The target is a DUF2087 domain-containing protein from Bartonella, and the sequence used here may be just one domain of it. The site is largely helical, mixing greasy leucines, methionines and aromatic rings with charged and polar side chains. The binder is a 92-residue minibinder that meets it with two helices.

Target sequence: MGKEALHKRNTRNSLISAMTSPTLRTVYAAIILGANNLSDILKHIDSNAKTIHKSINRLLNLGLIQNTKEGFQAIDTLWQALEDKNVRNMENLSDRHLETEEMLSKIAQAFQKEKIYSETKVSKICNLFTIDFARLRRTLVESGFLKRYASKYQRVR

Starting binder: SRRRSSSSSADSAADSDVEILLLVIMFFNIFGRYVRVLKKYLKVKDDADDDDDDDDDDKKKKKKKLKELEEELEDMIQVLGSLQRQLKQQAQ

Backbone model:
Amino acid sequence: MGKEALHKRNTRNSLISAMTSPTLRTVYAAIILGANNLSDILKHIDSNAKTIHKSINRLLNLGLIQNTKEGFQAIDTLWQALEDKNVRNMENLSDRHLETEEMLSKIAQAFQKEKIYSETKVSKICNLFTIDFARLRRTLVESGFLKRYASKYQRVR
Amino acid sequence: SRRRSSSSSADSAADSDVEILLLVIMFFNIFGRYVRVLKKYLKVKDDADDDDDDDDDDKKKKKKKLKELEEELEDMIQVLGSLQRQLKQQAQ
Repeated sequence: MGKEALHKRNTRNSLISAMTSPTLRTVYAAIILGANNLSDILKHIDSNAKTIHKSINRLLNLGLIQNTKEGFQAIDTLWQALEDKNVRNMENLSDRHLETEEMLSKIAQAFQKEKIYSETKVSKICNLFTIDFARLRRTLVESGFLKRYASKYQRVR
Repeated sequence: SRRRSSSSSADSAADSDVEILLLVIMFFNIFGRYVRVLKKYLKVKDDADDDDDDDDDDKKKKKKKLKELEEELEDMIQVLGSLQRQLKQQAQ
């Protein structure tokens, strides 16, 4: 395993750690948006200062943010990787892997079983996963995860 | 390691790793979109607060835009929550 591959693995592990905590991901999002100090972060988060301070320290330890003269800032190289929509890579990887039973099941979990969706709403949700949202929507119905009735959709699995 | 031609459990473990990677990539891309939409929402909201001289048509247009962005944010939060739960289950 080369240094580049190990660095990308550590970056992914740090992001997963931050995203498994609602407070960590909200604090991280606030910092990305320019909240540079505890007071500004408190304006966006329904949490106390102690919890936010712990979250900031954890984000620092994970290497996702840094403390600068202007306050807390997201480390640009990691955020640039997040902002680069690698649409070509998703199309190359996701088309074949999205159509497996296991991946369709994981995508279907994004839909609530008790909710009825319009075609526009299903398409918007599918578009979060792939640029070819119409194919994904059709595949979810053909595989039996969604049921279509009179232009309405409902998760059934 | 994966150059060995075998249909053993090593192949099954590699398939599980690919699925985890795809979940991470999907979460990663959706979170980036969430931040970009949140940035747009806050900009539109700040604009609406600063324009006291707007006429009624401009206020309705801005209110409609804010509602559309709020709905998009809610959809992304729901999807991100689902992916987060699934990634947490995979870590166990």

Each step makes a set of substitutions in the working design, the best binder so far, and compares the result with it. Every structure and binding effect described here is computed, with nothing measured in the lab.

## Step 1: N29I, S82N

The binder's N29, in helix 1, only grazes the target's M90. Its S82, in helix 2, sits against target A110 and hydrogen-bonds to the backbone of Q109. Computed binding goes down sharply, and the variant is dropped. The binder can no longer be placed reliably, so there are no new contacts to inspect. Asparagine may be too large for the serine's spot, though N29I could equally be responsible.

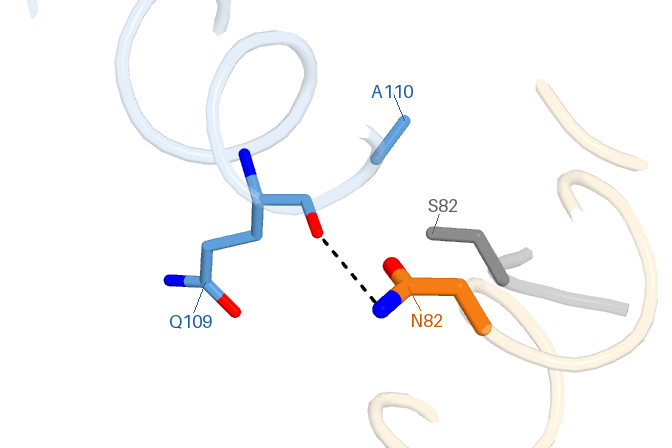
S82N beside target Q109 and A110, with the old side chain in gray, the new one in orange and target residues in blue. Only one of the repeated predictions is pictured each time, with dashes for its possible hydrogen bonds; only those that persist from model to model count as bonds in the text.

## Step 2: E19P, R36Y

Binder E19 lies against the target's E102, one negative charge beside another, while R36 has no regular partner. Predicted binding stays about level, and neither substitution is kept. The binder settles a little differently, with proline still touching E102 and tyrosine unengaged. Any relief from removing the like charge may be small, or offset by putting proline in a helix.

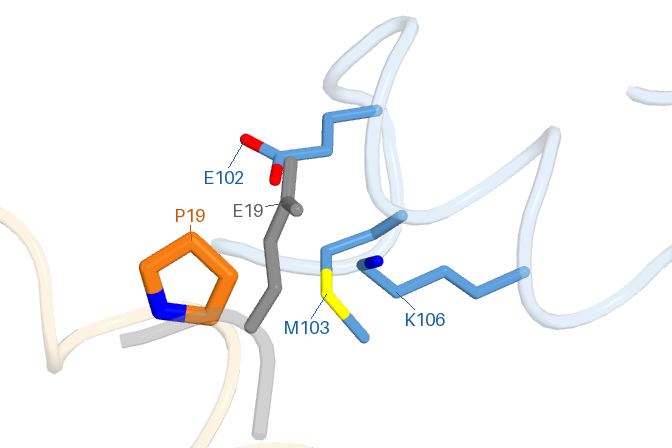
E19P near target E102, M103 and K106.

## Step 3: F27H, F28Y, L83Y, Q84F

In helix 1, F27 rests on target M19, and F28 on target L15 and L82. In helix 2, L83 brushes target F129, while Q84 lies over target M19 and T20, hydrogen-bonding to R25 and the T20 backbone. The set is predicted to impair binding severely and is discarded. No dependable complex emerges. More polar rings on greasy surfaces, or extra bulk on helix 2, could each be at fault.

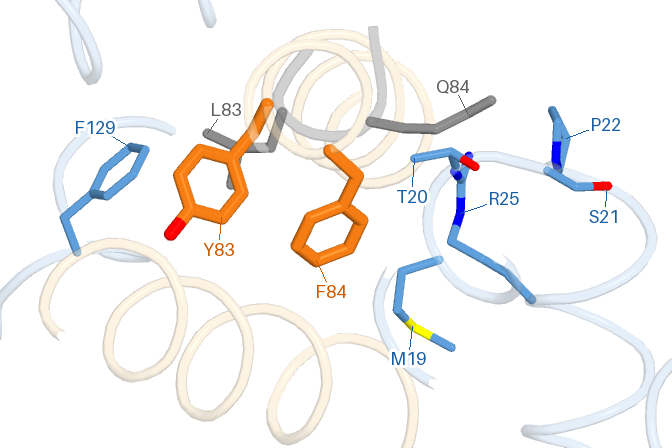
Q84F and L83Y with target M19, T20, R25 and F129.

## Step 4: L22Q, M26W

Binder L22 touches the target's H97 and M103. A turn along the helix, M26 touches target M103 and F129. This pair is predicted to improve binding, and both enter the working design. Glutamine keeps only the M103 contact. Tryptophan holds M103 and F129, reaches I107 and hydrogen-bonds to the F129 backbone. Its broad ring probably covers this hydrophobic patch more fully, although the two substitutions are not tested apart.

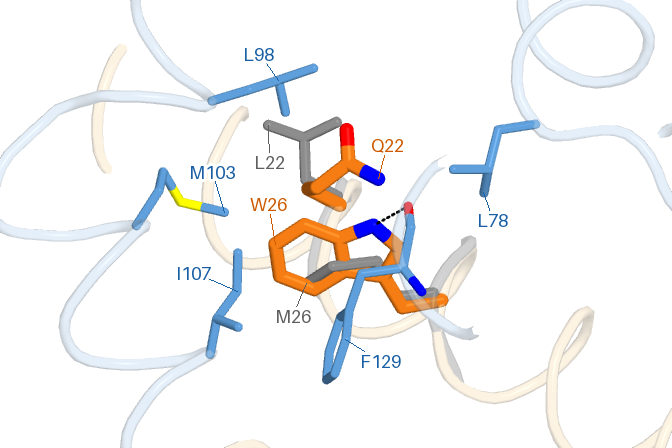
M26W and L22Q with target L98, M103, I107 and F129, the old binder laid onto the new pose.

## Step 5: W26L, G32R

The binder's W26 spans target M103, I107 and F129, whereas G32 makes no lasting contact. Computed binding goes down, so W26 and G32 stay. The binder repositions, leucine retains only F129, arginine finds no partner, and binder E19 loses touch with target M103. The likely cost is that leucine, though hydrophobic, is too small to cover the patch.

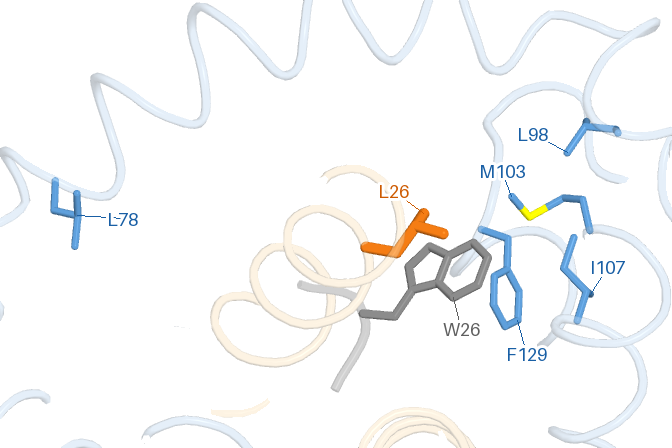
W26L beside target M103, I107 and F129.

## Step 6: E19D, L42M

In the working design, E19 touches target E102, M103 and K106, forming a salt bridge with the lysine. Binder L42 has no consistent contact. The prediction hardly moves, and the working design stands. The shorter aspartate still touches M103 and K106 and remains near E102's charge, but makes no salt bridge. Methionine stays unengaged. That bridge seems to count for little.

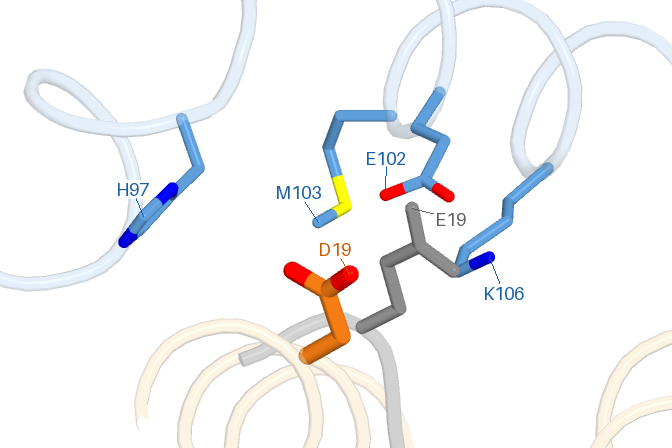
E19D among target E102, M103 and K106.

## Step 7: V24F, G32R, D75I, Q84M

Binder V24 just reaches target I16, and G32 has no partner. On helix 2, D75 forms a salt bridge with target K121, and Q84 rests on target M19. Together the substitutions are predicted to boost binding, and all four are carried forward.

Phenylalanine now lies against the target's R12 and I16, arginine against W79, isoleucine against K121 and K124, and methionine across I16, M19 and T20. Binder E19 also moves clear of target E102. Broader nonpolar contact is a plausible explanation, since even lysine and arginine offer greasy stems to lean on, but no single substitution can take the credit.

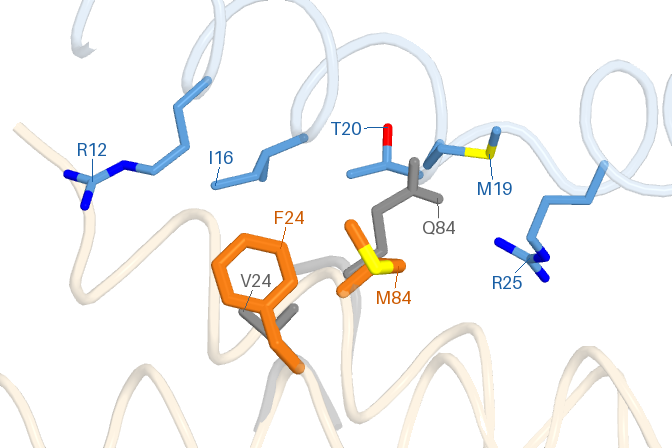
Q84M and V24F with target R12, I16, M19 and T20, the old binder laid onto the new pose.

## Step 8: E19D, R33K

Binder E19 now touches target M103 and pairs with K106. Binder R33 leans on target L128 and hydrogen-bonds to both the side chain and backbone of N127. Computed binding is essentially unchanged, and the pair is set aside. Aspartate keeps the salt bridge this time, while lysine keeps L128 but loses the bonds to N127. Those bonds appear dispensable, perhaps because water can replace them.

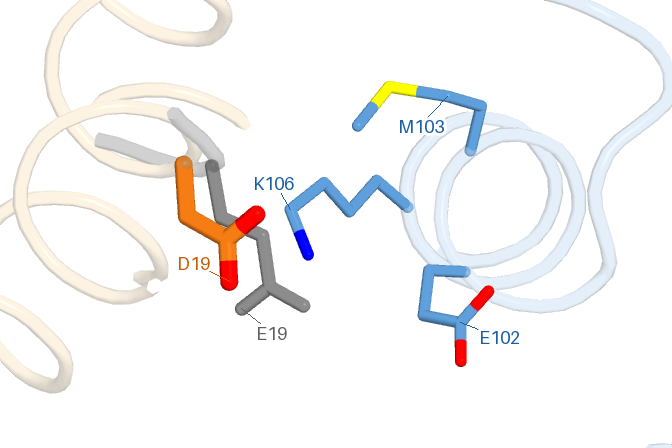
E19D with target E102, M103 and K106.

## Step 9: W26K, I30F, L42K, Q78F

W26 sits among the target's L98, M103, K106, I107 and F129, with binder I30 alongside on target L128 and F129. Binder L42 touches target H44, and Q78 hydrogen-bonds to the backbone of target A110. A steep fall in computed binding rules this variant out, and its placement is too uncertain to read. Putting a charge on the hydrophobic patch at position 26 is a natural suspect, though the other substitutions may contribute.

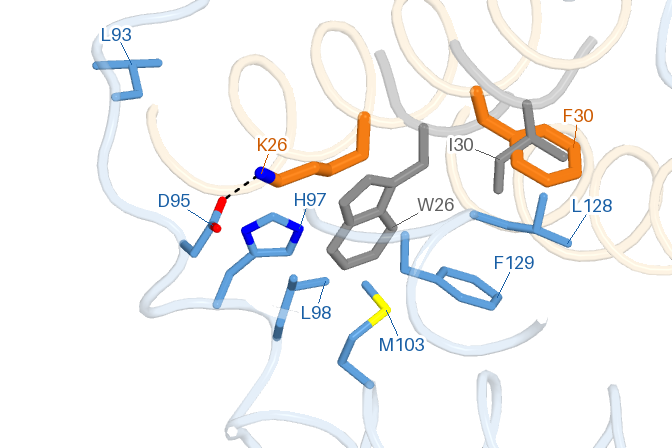
W26K and I30F with target L98, M103, L128 and F129.

## Step 10: N29R, V79Y

Binder N29 skims target N86, N89, M90 and L93. V79, on helix 2, nestles against target A110, L128 and F129. These substitutions are predicted to diminish binding greatly, and neither is kept.

Arginine remains only loosely in touch. Tyrosine keeps the target's A110 and F129, but trades L128 for Q109 and a hydrogen bond to the K106 backbone. Binder E19 and Q22 lose target K106 and M103, while new contacts form around target R12. The ring may be too bulky for valine's niche, but both large losses involving N29 leave that position under suspicion too.

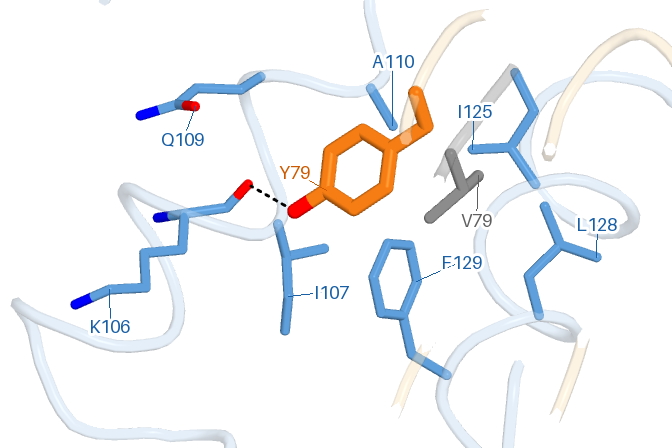
V79Y among target K106, Q109, A110, L128 and F129.

## Step 11: F28V, A91T

The binder's F28 rests on target L82, and A91 lightly brushes target R12, N13 and I16. There is little change in predicted binding, so the working design is retained. Valine makes no lasting contact, and threonine stays as peripheral as alanine. The ring at position 28 seems to contribute less than its size suggests.

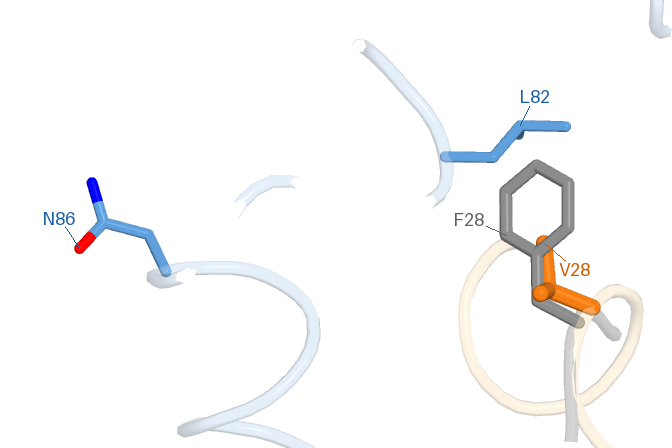
F28V near target L82 and N86.

## Step 12: I77Q, L80M

Binder I77 and L80, about a turn apart on helix 2, each make only glancing contact with the target's R25. Computed binding goes up, and both substitutions join the working design. Q77 lies against target P22 and hydrogen-bonds to its backbone, as well as to R25 and T26. M80 settles against target R25, while binder R32 loses contact with target W79. An amide likely suits this polar spot better than isoleucine, which has no side-chain group for hydrogen bonding, though methionine may share the credit.

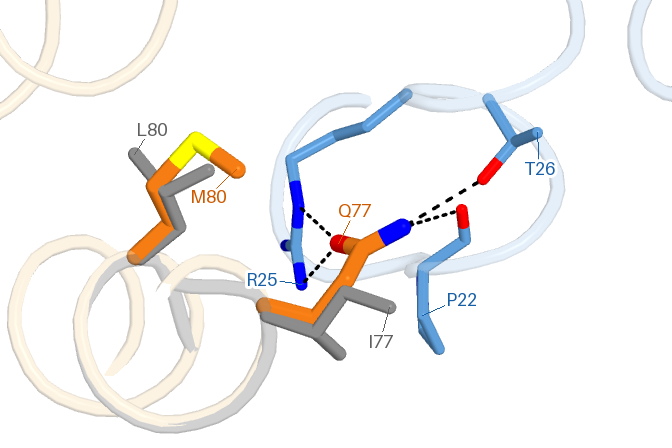
I77Q and L80M with target P22, R25 and T26.

## Step 13: R33K, V35L

Binder R33 still engages target N127 and L128, and V35 sits against target A29, I32 and L33. Binding is predicted to hold roughly steady, and the pair is not adopted. Lysine again gives up the N127 hydrogen bonds, leucine keeps valine's partners, and binder Q77 slips off target P22. Position 35 apparently has room for a somewhat larger aliphatic side chain, without profiting from it.

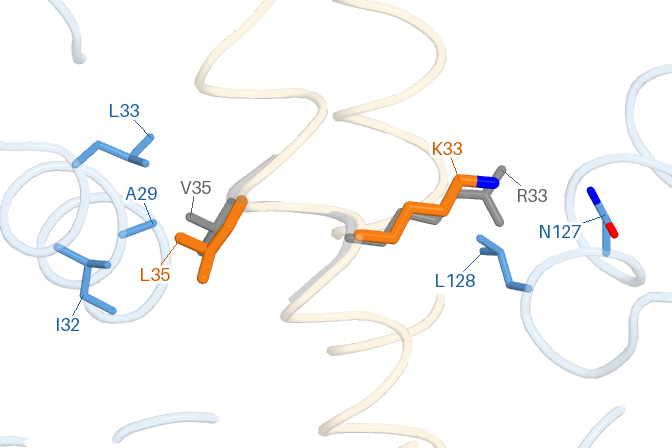
V35L and R33K with target A29, I32, L33, N127 and L128.

## Step 14: K39E, M76I, K88R, A91I

Binder K39 touches target L33, and M76 touches target L128. K88 grazes the target's I16 and T20, and A91 its R12, N13 and I16. The computed result is close to a tie, leaving the working design as it is. The first three replacements keep their partners, and I91 presses more closely on target N13 and I16. Even a charge reversal is tolerated at position 39, probably because its partner is uncharged.

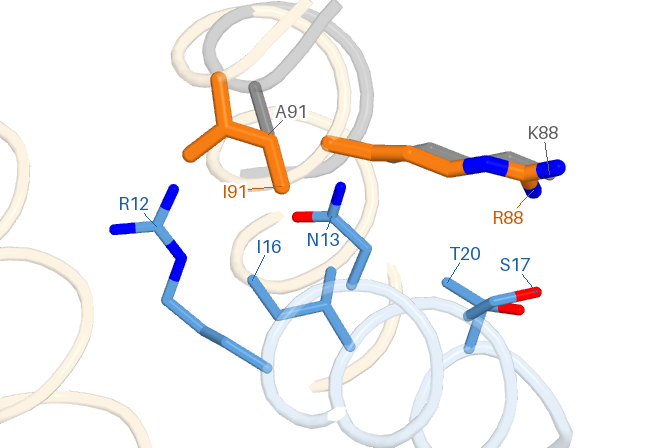
A91I and K88R with target R12, N13, I16 and T20.

## Step 15: L23Q, Y34S, V35I, M80D

Binder L23 leans on target K106, and M80 on target R25. Y34 hydrogen-bonds to target T26 and covers A29, beside V35 on target A29, I32 and L33. The combination is predicted to impair binding heavily and is rejected.

The binder moves on the target. Glutamine and isoleucine keep their partners, serine loses both of tyrosine's, and aspartate forms a salt bridge with target R25. Binder E19 lets go of target K106, and F24 of target R12. Losing the tyrosine ring may matter, as may the short, charged aspartate, but the causes cannot be separated.

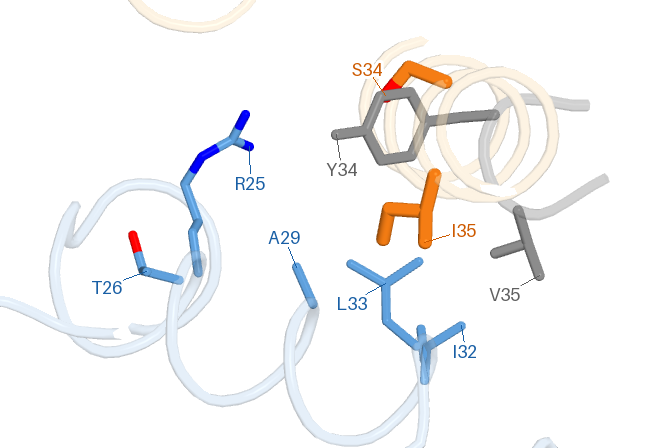
V35I and Y34S with target T26, A29, I32 and L33.

## Step 16: L38Y, Q78N, M80E, Q90P

Binder L38 touches target A29 and L33, and M80 touches target R25. Q78 now has no regular partner, and Q90 just brushes target K106. Predicted binding comes out much the same, so nothing is carried forward.

Tyrosine extends to target T26 and A30 and hydrogen-bonds to the H44 backbone. Glutamate both lies along target R25 and forms a salt bridge with it, while N78 and P90 are unengaged. The added contacts bring no net gain, for reasons the structure leaves unclear. Position 80 evidently can accept a negative charge, at least on a longer side chain.

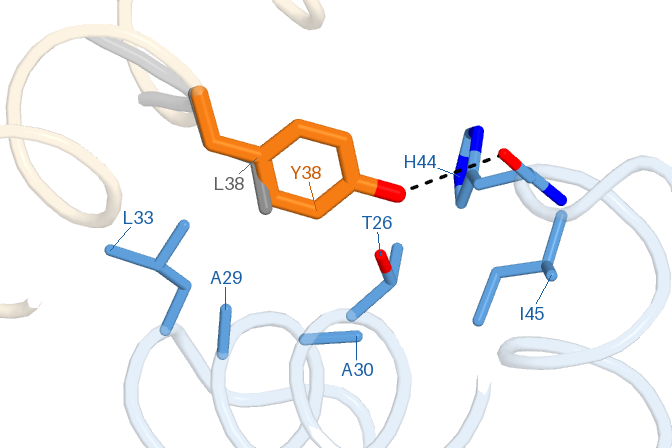
L38Y with target T26, A29, A30, L33 and H44.

## Step 17: L21D, I25P, V35I, M84V

Binder L21 grazes target N89, and I25 rests on target N86 and M90. V35 holds target A29, I32 and L33, while M84 covers target M19 and T20. Computed binding neither rises nor falls appreciably, and the working design stays.

Aspartate pairs with target R12, proline touches target N89, and I35 and V84 keep the existing partners. Binder E19 loses its bridge to target K106, so gains and losses may cancel. V35I is tolerated here, making it an unlikely cause of the drop in step 15.

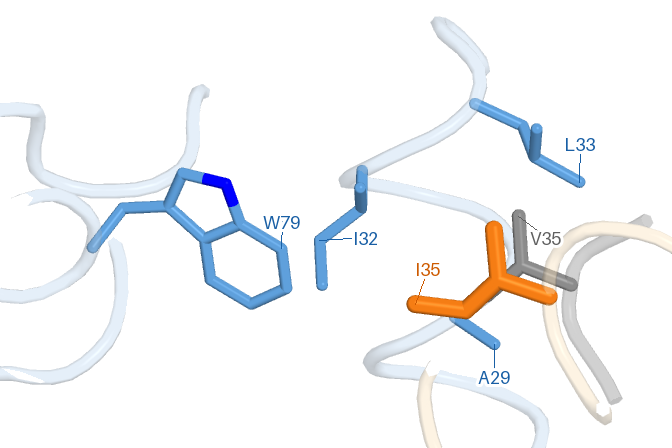
V35I beside target A29, I32 and L33.

## Step 18: F24K, F28Y, F31L, L87T

Binder F24 lies against target R12 and I16, F28 against target W79 and L82, and L87 against target I16. F31 reaches widely, across the target's R25, Y28, A29, I32 and W79. The set is predicted to diminish binding and is left behind.

Lysine keeps only a faint touch on I16, and leucine retains W79 alone. Tyrosine contacts target L15, L78 and L82, and threonine stays on I16. Lost aromatic coverage at positions 24 and 31 is the likeliest reason, though F28Y also appeared in the loss at step 3.

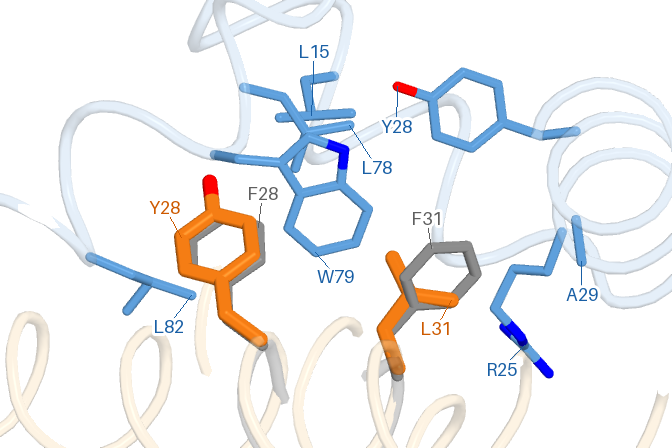
F31L and F28Y with target R25, Y28, A29, W79 and L82.

## What this target wants

The best design is the one from step 12, carrying L22Q, V24F, M26W, G32R, D75I, I77Q, L80M and Q84M. It is predicted to bind far better than the starting binder, with a confidently modelled interface.

Final binder: SRRRSSSSSADSAADSDVEILQLFIWFFNIFRRYVRVLKKYLKVKDDADDDDDDDDDDKKKKKKKLKELEEELEIMQQVMGSLMRQLKQQAQ

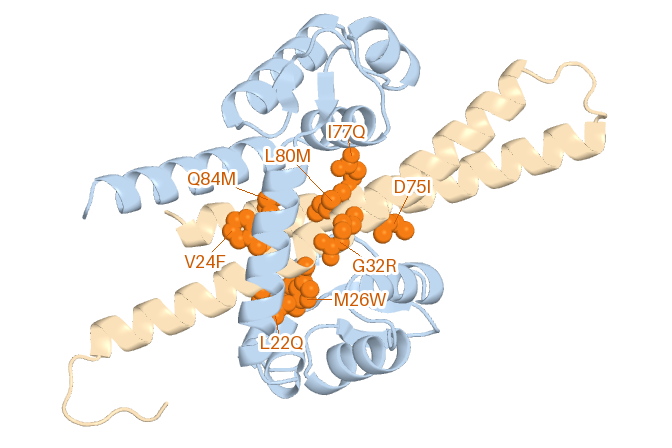
The whole final complex, with the target in pale blue, the binder in pale orange and side chains that differ from the start as orange spheres.

The predictions favor large aromatic side chains along helix 1: W26 over the target's M103, I107 and F129, F24 on its R12 and I16, and F31 between its R25, Y28, I32 and W79. Binder Y34 adds a ring over target A29 and a hydrogen bond to T26, while valine, leucine or isoleucine serves at position 35.

On helix 2, they favor compact residues at 79 and 82, near target A110, and a hydrogen-bonding glutamine at 77 facing target P22, R25 and T26. Isoleucine at 75 lies against target K121 and K124, methionine or glutamate at 80 follows target R25, and methionine or valine at 84 covers target M19 and T20.

Since substitutions always come in groups, the warnings are inferences. The predictions argue against shrinking the rings at 24, 26, 31 or 34, placing a charge at 26, adding bulk at 79 or 82, and replacing N29 with isoleucine or arginine. Binder positions 19, 33 and 39 are forgiving, and extra salt bridges bring no evident gain in computed binding.